# Side-chain chemistry at a nanobody interface with an ATP-grasp domain protein

A surface that mixes hydrophobic and charged side chains poses a double problem: a binder must cover the nonpolar groups without stripping water from charges it cannot pair. The site considered here, on an ATP-grasp domain-containing protein from Nitrosopumilus sp., spreads such a mixture over strands, loops and helices.

The target sequence is: MITGSEEVILGIKRDPSFGPVLMFGLGGIYVEIFKDISFGVAPLSYKEARKMIEKTSAYRILKGSRGRAPRDIDKIVDSLIRLGQLAIDYPQIQELDINPLFVLDEGQGSIIGDARMLLKN

The starting nanobody (VHH) is: QVQLVESGGGLVQAGGSLRLSCAASGISLGMSLVAWYRQDPGKQRALVARIFTESLIAYDDSVKGRFTISRDNAKNTVHLQMNSLKPEDTAVYYCNAIDMLTKEEYWGQGTQVTVSS

Predicted starting complex, target first:
Amino acid sequence: MITGSEEVILGIKRDPSFGPVLMFGLGGIYVEIFKDISFGVAPLSYKEARKMIEKTSAYRILKGSRGRAPRDIDKIVDSLIRLGQLAIDYPQIQELDINPLFVLDEGQGSIIGDARMLLKN
Amino acid sequence: QVQLVESGGGLVQAGGSLRLSCAASGISLGMSLVAWYRQDPGKQRALVARIFTESLIAYDDSVKGRFTISRDNAKNTVHLQMNSLKPEDTAVYYCNAIDMLTKEEYWGQGTQVTVSS
Repeated sequence: MITGSEEVILGIKRDPSFGPVLMFGLGGIYVEIFKDISFGVAPLSYKEARKMIEKTSAYRILKGSRGRAPRDIDKIVDSLIRLGQLAIDYPQIQELDINPLFVLDEGQGSIIGDARMLLKN
Repeated sequence: QVQLVESGGGLVQAGGSLRLSCAASGISLGMSLVAWYRQDPGKQRALVARIFTESLIAYDDSVKGRFTISRDNAKNTVHLQMNSLKPEDTAVYYCNAIDMLTKEEYWGQGTQVTVSS
């Protein structure tokens, strides 16, 4: 169990119309409660990946409040960009989910809790 | 239990308009990839329109400029506004949703659209 972290979901699904689509949202048991996820299409720029995070309710939790340090949002941005590039580089990847990703304090990175990948071919 | 229920089909004269609705229960369409497909008798279902976000929308070439897909997250519905209808638009129209969290795919029962000349 990883205390002092927040759980998020990162995902990829290849779409016939849009190509690799990325997903971001608050993870763990709360994803169904908030029902607030964002999408982006690879390749992602830094600004696009950051915007995906900032437009969700997860952002308010991740940036911290009331004496709590912010979580490592920059690591999430980097992970989204890298996952998008992975899907571009490997067309056989149809789906990939990281659920949960445990996001540590700012500068401390993240830990993959579970990952799933579906390949075609 | 996930259900997709289409409505708004019917008989219309060529050049007319119809608005299809897909109402969902047991699934959030705001967290889903949603599409409209249509099927002519004896043929496979063909994509008509697909929506992911308001800025990520795709249309089949035959309906571009005539049909508009939209989503109302507050009502958990997706719509297909069909303008300038032609007899070749006659088909059964199906709502399709893929839940992006679970990756499960769901289909509605379909609604008939008939365009008379």

All structures and binding effects described here are computed rather than measured. Numbering is sequential along each chain and follows no antibody scheme. Each mutant carries swaps in the binding loops (CDRs) of the best design so far, called the template, and residues belong to the binder unless assigned to the target.

## 1. Positions 53, 56 and 100

The first mutant swaps T to D at position 53 and L to I at position 56 in CDR2, and M to F at position 100 in CDR3. T53 touches target F39, L56 target F18 and V41, and M100 target K13 and F39. In this model, the swaps appear to leave the binder far better at binding, and the mutant becomes the template.

D53 adds a salt bridge to target K55, I56 additionally reaches target F39 and G40, and F100 covers target M23, I37 and F39. Fuller hydrophobic burial is a plausible cause, though no swap can be credited alone.

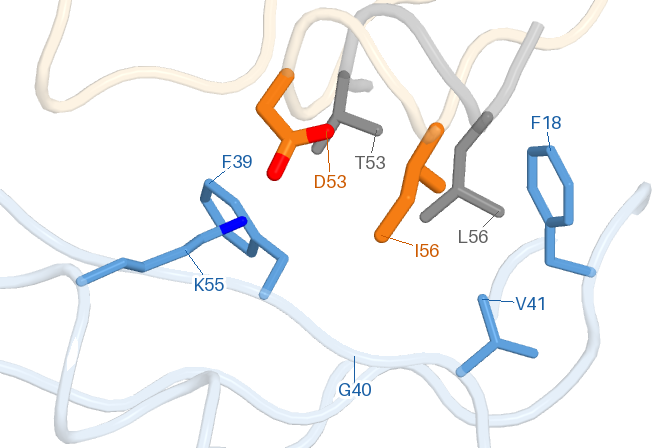
L to I at position 56 and T to D at position 53, with old side chains gray, new ones orange, and target F18, F39, V41 and K55 blue. Throughout, dashed lines are the polar contacts of just the one model drawn; some don't hold up in repeat predictions, and the text doesn't count them.

## 2. Positions 52, 58 and 100

The swaps are F to W at position 52 and A to L at position 58, both in CDR2, and F to D at position 100. F52 lies against target D15, V21 and F39, A58 against target F18, and F100 against target M23, I37 and F39. Compared with the template, the mutant is predicted to be far worse.

The binder docks differently: W52 lies among target Y30, F34, I61 and R66, D100 pairs with target R66 and R68, and L58 has no stable partner. A carboxylate probably suits the original hydrophobic patch poorly, although the larger CDR2 residues may contribute.

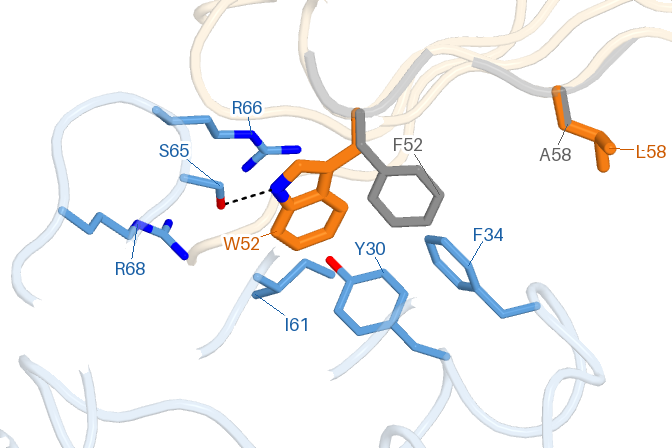
F to W at position 52 and A to L at position 58, with the template overlaid on the mutant's pose near target Y30, F34 and R66.

## 3. Positions 52, 58 and 103

Here F to W at position 52 accompanies A to R at position 58 and, in CDR3, K to G at position 103. F52 and A58 share the surface around target F18 and V21, while K103 pairs with target D97 beside the like-charged target R116. For this binder, the combination is predicted to hinder binding.

W52 and R58 hydrogen-bond to target D15 and S17 respectively, but G103 holds nothing. The lost salt bridge, or a more flexible loop, may outweigh those additions.

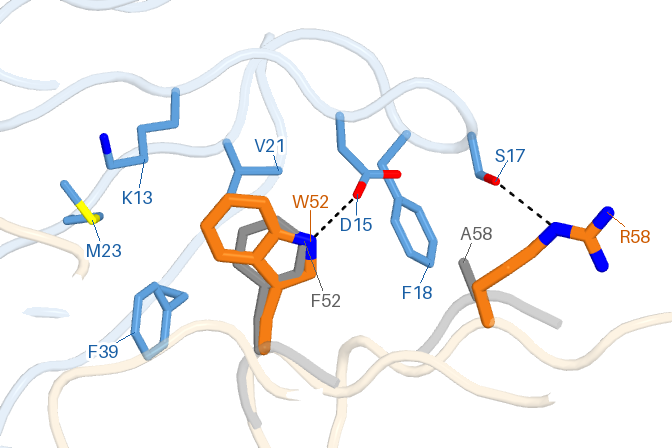
F to W at position 52 and A to R at position 58, beside target D15, S17, F18 and F39.

## 4. Position 99

A single CDR3 swap, D to H at position 99, replaces a residue with no lasting target contact. For binding to the target, it is predicted to be beneficial, and H99 enters the template.

The histidine hydrogen-bonds to target E32, while the bridge from D53 to target K55 disappears. The gain may reflect both the new bond and the removal of a negative charge near a glutamate.

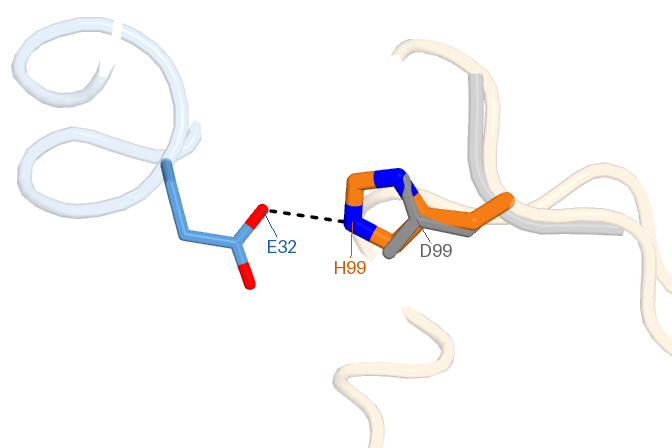
D to H at position 99, beside target E32.

## 5. Positions 33, 52 and 56

This mutant combines L to R at position 33 in CDR1, F to Y at position 52 and I to T at position 56. L33 touches target K13, F52 target D15, V21 and F39, and I56 target F18, F39 and V41. In this model, the swaps appear to leave the binder far worse at binding.

R33 finds no partner, Y52 hydrogen-bonds to target D15 but leaves target V21, and T56 keeps only target F18. Thinner hydrophobic packing and repulsion from target K13 are both plausible costs.

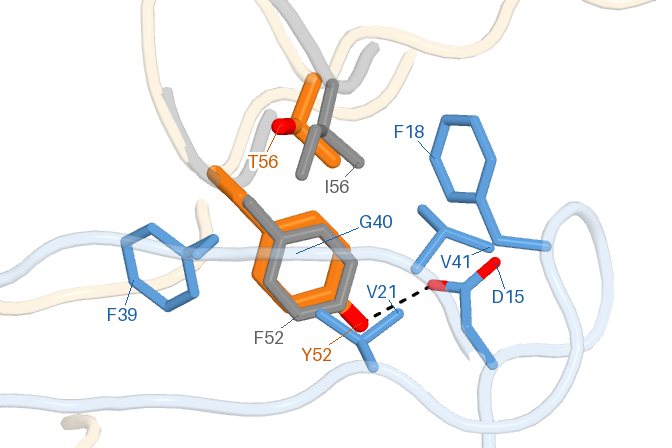
F to Y at position 52 and I to T at position 56, beside target D15, F18, V21 and F39.

## 6. Positions 52 and 103

The swaps F to L at position 52 and K to G at position 103 replace the ring on target D15, V21 and F39 and the lysine paired with target D97. Set against the template, predicted binding is worse.

L52 reaches target F18, V21 and F39, but G103 only grazes target K13, and F100 slips off target I37. The missing charge pair and the smaller residue at 52 could each be responsible.

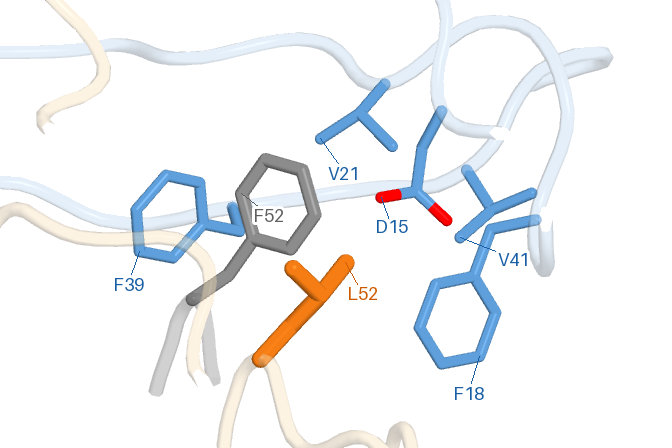
F to L at position 52, beside target D15, F18, V21 and F39.

## 7. Position 33

The swap L to F at position 33 enlarges the side chain resting on target K13. For this binder, it is expected to hinder binding severely.

F33 keeps that contact and adds target F39, so the contacts do not explain the loss. The rigid ring may crowd an area that F52 and F100 already occupy.

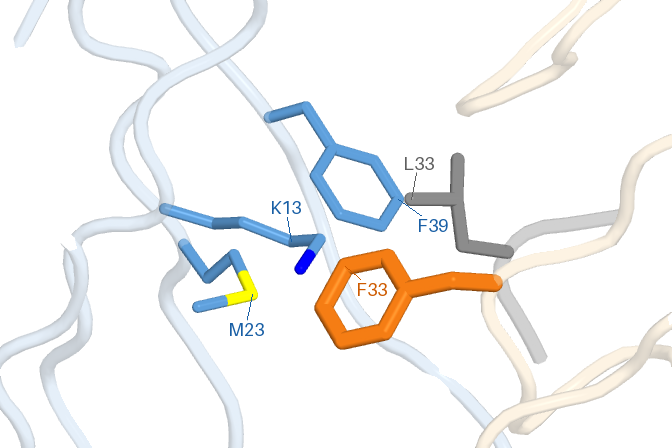
L to F at position 33, beside target K13, M23 and F39.

## 8. Positions 28, 53 and 56

The swaps are S to R at position 28 in CDR1, D to K at position 53 and I to Y at position 56. S28 brushes target K35, D53 touches target F39, and I56 spans target F18, F39 and V41. For binding to the target, the set is predicted to be very harmful.

The mutant cannot be placed reliably, so its contacts are unknown. Repulsion between the new cations and target K35 and K55 is one possibility.

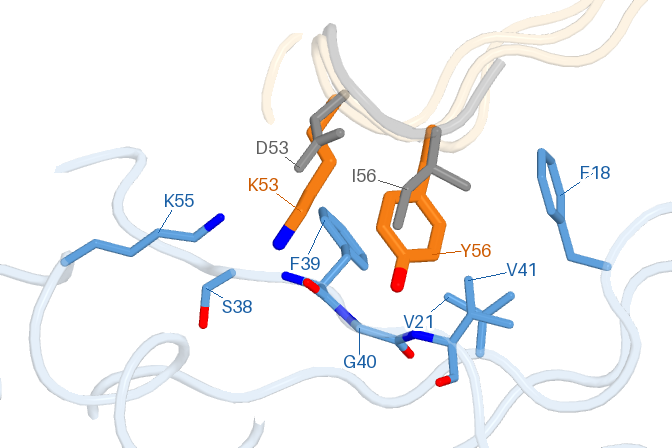
I to Y at position 56 and D to K at position 53, overlaid on the template's pose near target F18, F39, V41 and K55.

## 9. Positions 50 and 56

Within CDR2, R to S at position 50 accompanies I to M at position 56. R50 forms a salt bridge with target D15, and I56 rests on target F18, F39 and V41. In this model, the pair appears to leave the binder much worse at binding.

The binder shifts, placing M56 on target G27, F34 and I37 and leaving S50 scarcely engaged. The arginine's salt bridge may help fix the original orientation.

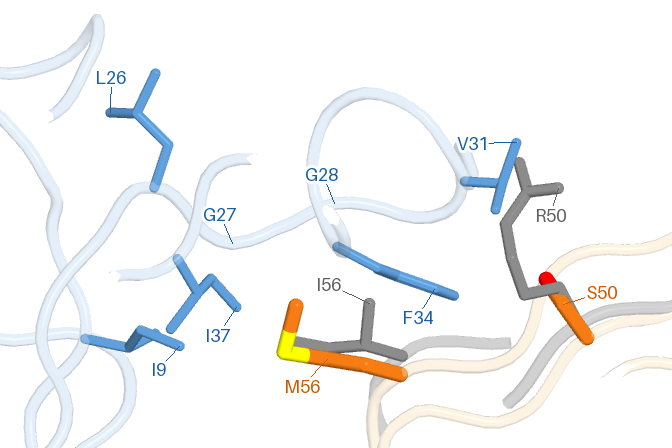
I to M at position 56 and R to S at position 50, with the template overlaid on the mutant's pose near target G27, V31, F34 and I37.

## 10. Position 58

The swap A to S at position 58 adds a hydroxyl to a residue in light contact with target S17 and F18. Relative to the template, the mutant is computed to bind worse.

S58 sits against target F18, and no lost contact accounts for the result. Partly burying a hydroxyl without a bonding partner may be the cost.

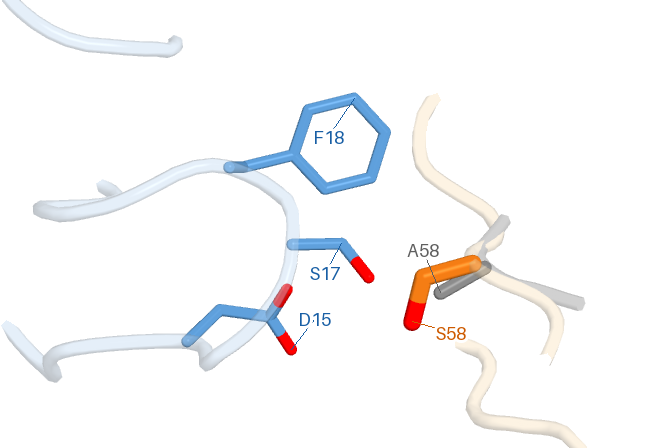
A to S at position 58, beside target D15, S17 and F18.

## 11. Positions 56, 101 and 103

This mutant carries I to F at position 56, L to Y at position 101 in CDR3 and K to N at position 103. I56 touches target F18, F39 and V41, L101 target I9 and V31, and K103 target D97 and R116. For this binder, the swaps are predicted to hinder binding greatly.

Both aromatics keep their predecessors' partners, while N103 exchanges the salt bridge for hydrogen bonds to target K13 and E95. Neutral bonds may compensate poorly, or the rings may fit badly.

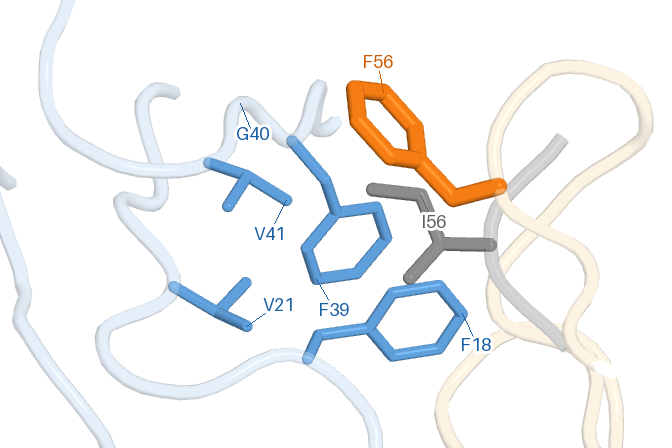
I to F at position 56, beside target F18, F39, G40 and V41.

## 12. Position 100

The swap F to L at position 100 replaces the ring covering target M23, I37 and F39. For binding to the target, it is predicted to be of little consequence, and the template keeps F100.

L100 touches the same residues, and D53 regains its bridge to target K55. This patch seems to need hydrophobic bulk more than aromaticity.

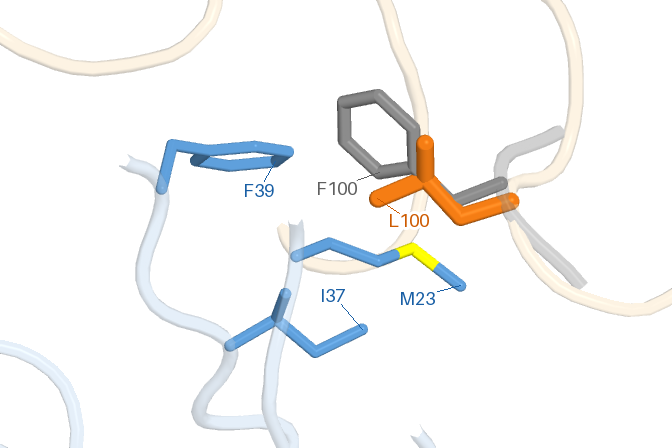
F to L at position 100, beside target M23, I37 and F39.

## 13. Positions 31 and 58

Here M to I at position 31 in CDR1 joins A to N at position 58. M31 lies on target K35 and I37, and A58 skims target S17 and F18. In this model, the swaps appear to leave the binder far worse at binding.

In an altered pose, I31 meets target K13, D15 and V21, and N58 meets target Y30. Branching at 31 or a larger polar group at 58 may disfavor the original fit.

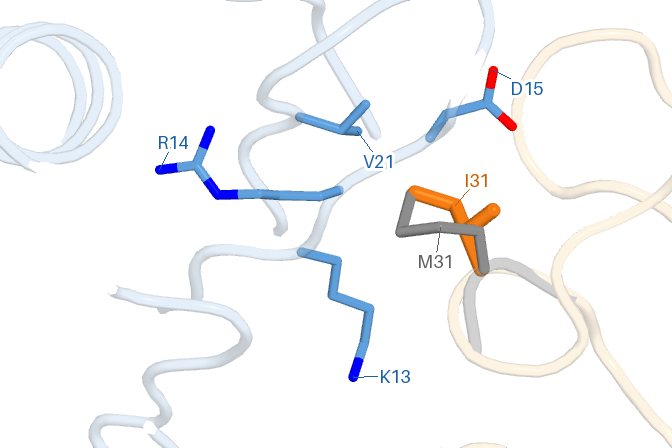
M to I at position 31, with the template overlaid on the mutant's pose near target K13, D15 and V21.

## 14. Positions 52 and 56

The swaps F to L at position 52 and I to F at position 56 move an aromatic ring along CDR2. F52 contacts target D15, V21 and F39, and I56 target F18, F39 and V41. Against the template, the modelled outcome is worse.

L52 trades target D15 for target F18, both F56 and D53 lose target F39, and F100 loses target I37. Looser packing here probably outweighs the polar bonds gained by R50 and D53.

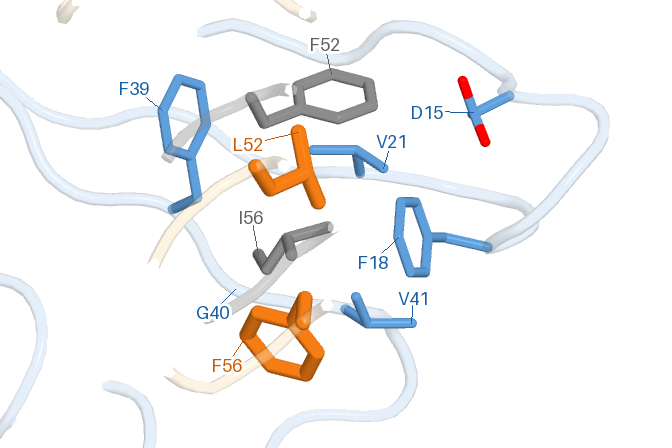
I to F at position 56 and F to L at position 52, beside target F18, V21, F39 and V41.

## 15. Positions 30 and 56

This mutant pairs G to R at position 30 in CDR1 with I to L at position 56. G30 has no persistent contact, whereas I56 covers target F18, F39 and V41. For this binder, the pair is predicted to help binding, and both swaps enter the template.

R30 forms a salt bridge with target D36, lies against target K35 and hydrogen-bonds to its backbone. L56, the starting residue restored, touches target F18, V21 and V41. The arginine's hold on this loop is a likely contributor, though its effect is not isolated.

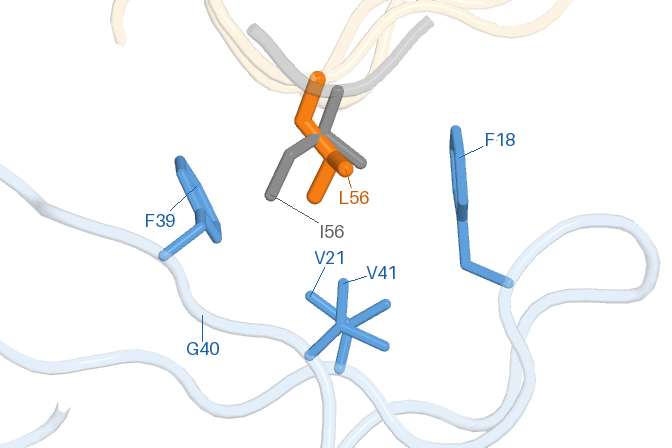
I to L at position 56, beside target F18, V21, F39 and V41.

## 16. Positions 28 and 57

The swaps are S to D at position 28 and, in CDR2, I to W at position 57. S28 now rests on target K35, and I57 only just reaches target F18. For binding to the target, the pair is predicted to be harmful.

D28 forms a salt bridge with target K35, but R30 loses its hydrogen bond to that residue's backbone, and W57 remains peripheral. The aspartate may disturb R30, while the tryptophan adds bulk with little packing.

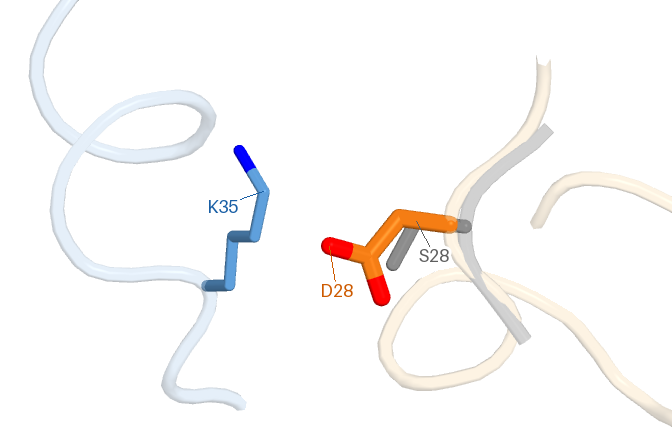
S to D at position 28, beside target K35.

## What the predictions favor

The best design is mutant 15, predicted to bind far better than the starting nanobody, with a confidently modelled interface. It differs from the start by G to R at position 30, T to D at position 53, D to H at position 99 and M to F at position 100.

Its sequence is: QVQLVESGGGLVQAGGSLRLSCAASGISLRMSLVAWYRQDPGKQRALVARIFDESLIAYDDSVKGRFTISRDNAKNTVHLQMNSLKPEDTAVYYCNAIHFLTKEEYWGQGTQVTVSS

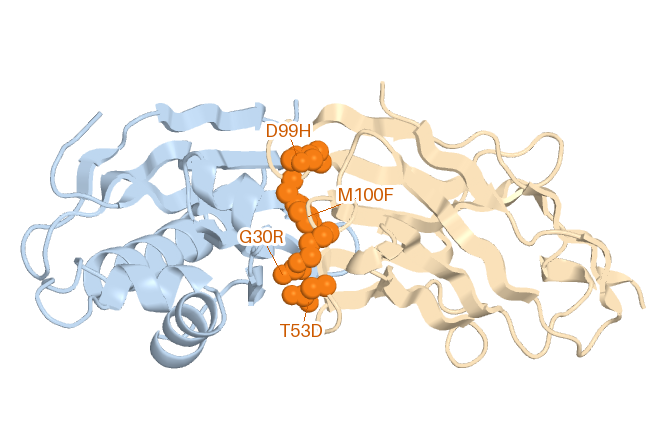
The whole final complex, with the target pale blue, the binder pale orange and side chains that differ from the start as orange spheres.

The predictions favor a hydrophobic center over target F18, V21, M23, I37, F39 and V41, supplied by F52, L or I at 56, and F or L at 100. M31, L33, a small A58 and L101 complete the packing.

Around this center they favor cations facing acids: R30 with target D36, R50 with target D15 and K103 with target D97, although each is tested only alongside other swaps. Histidine is preferred to aspartate at 99, and D53 sits on target F39, but their respective bonds to target E32 and K55 do not persist in the final model.

The clearest swaps to avoid are phenylalanine at 33 and serine at 58. Combined mutants also argue against polar or aromatic residues at 56, an acid at 100, and replacing R50, F52 or K103. Added contacts alone are a poor guide, and the predictions favor those that leave the central packing and the flanking cation–acid pairs intact.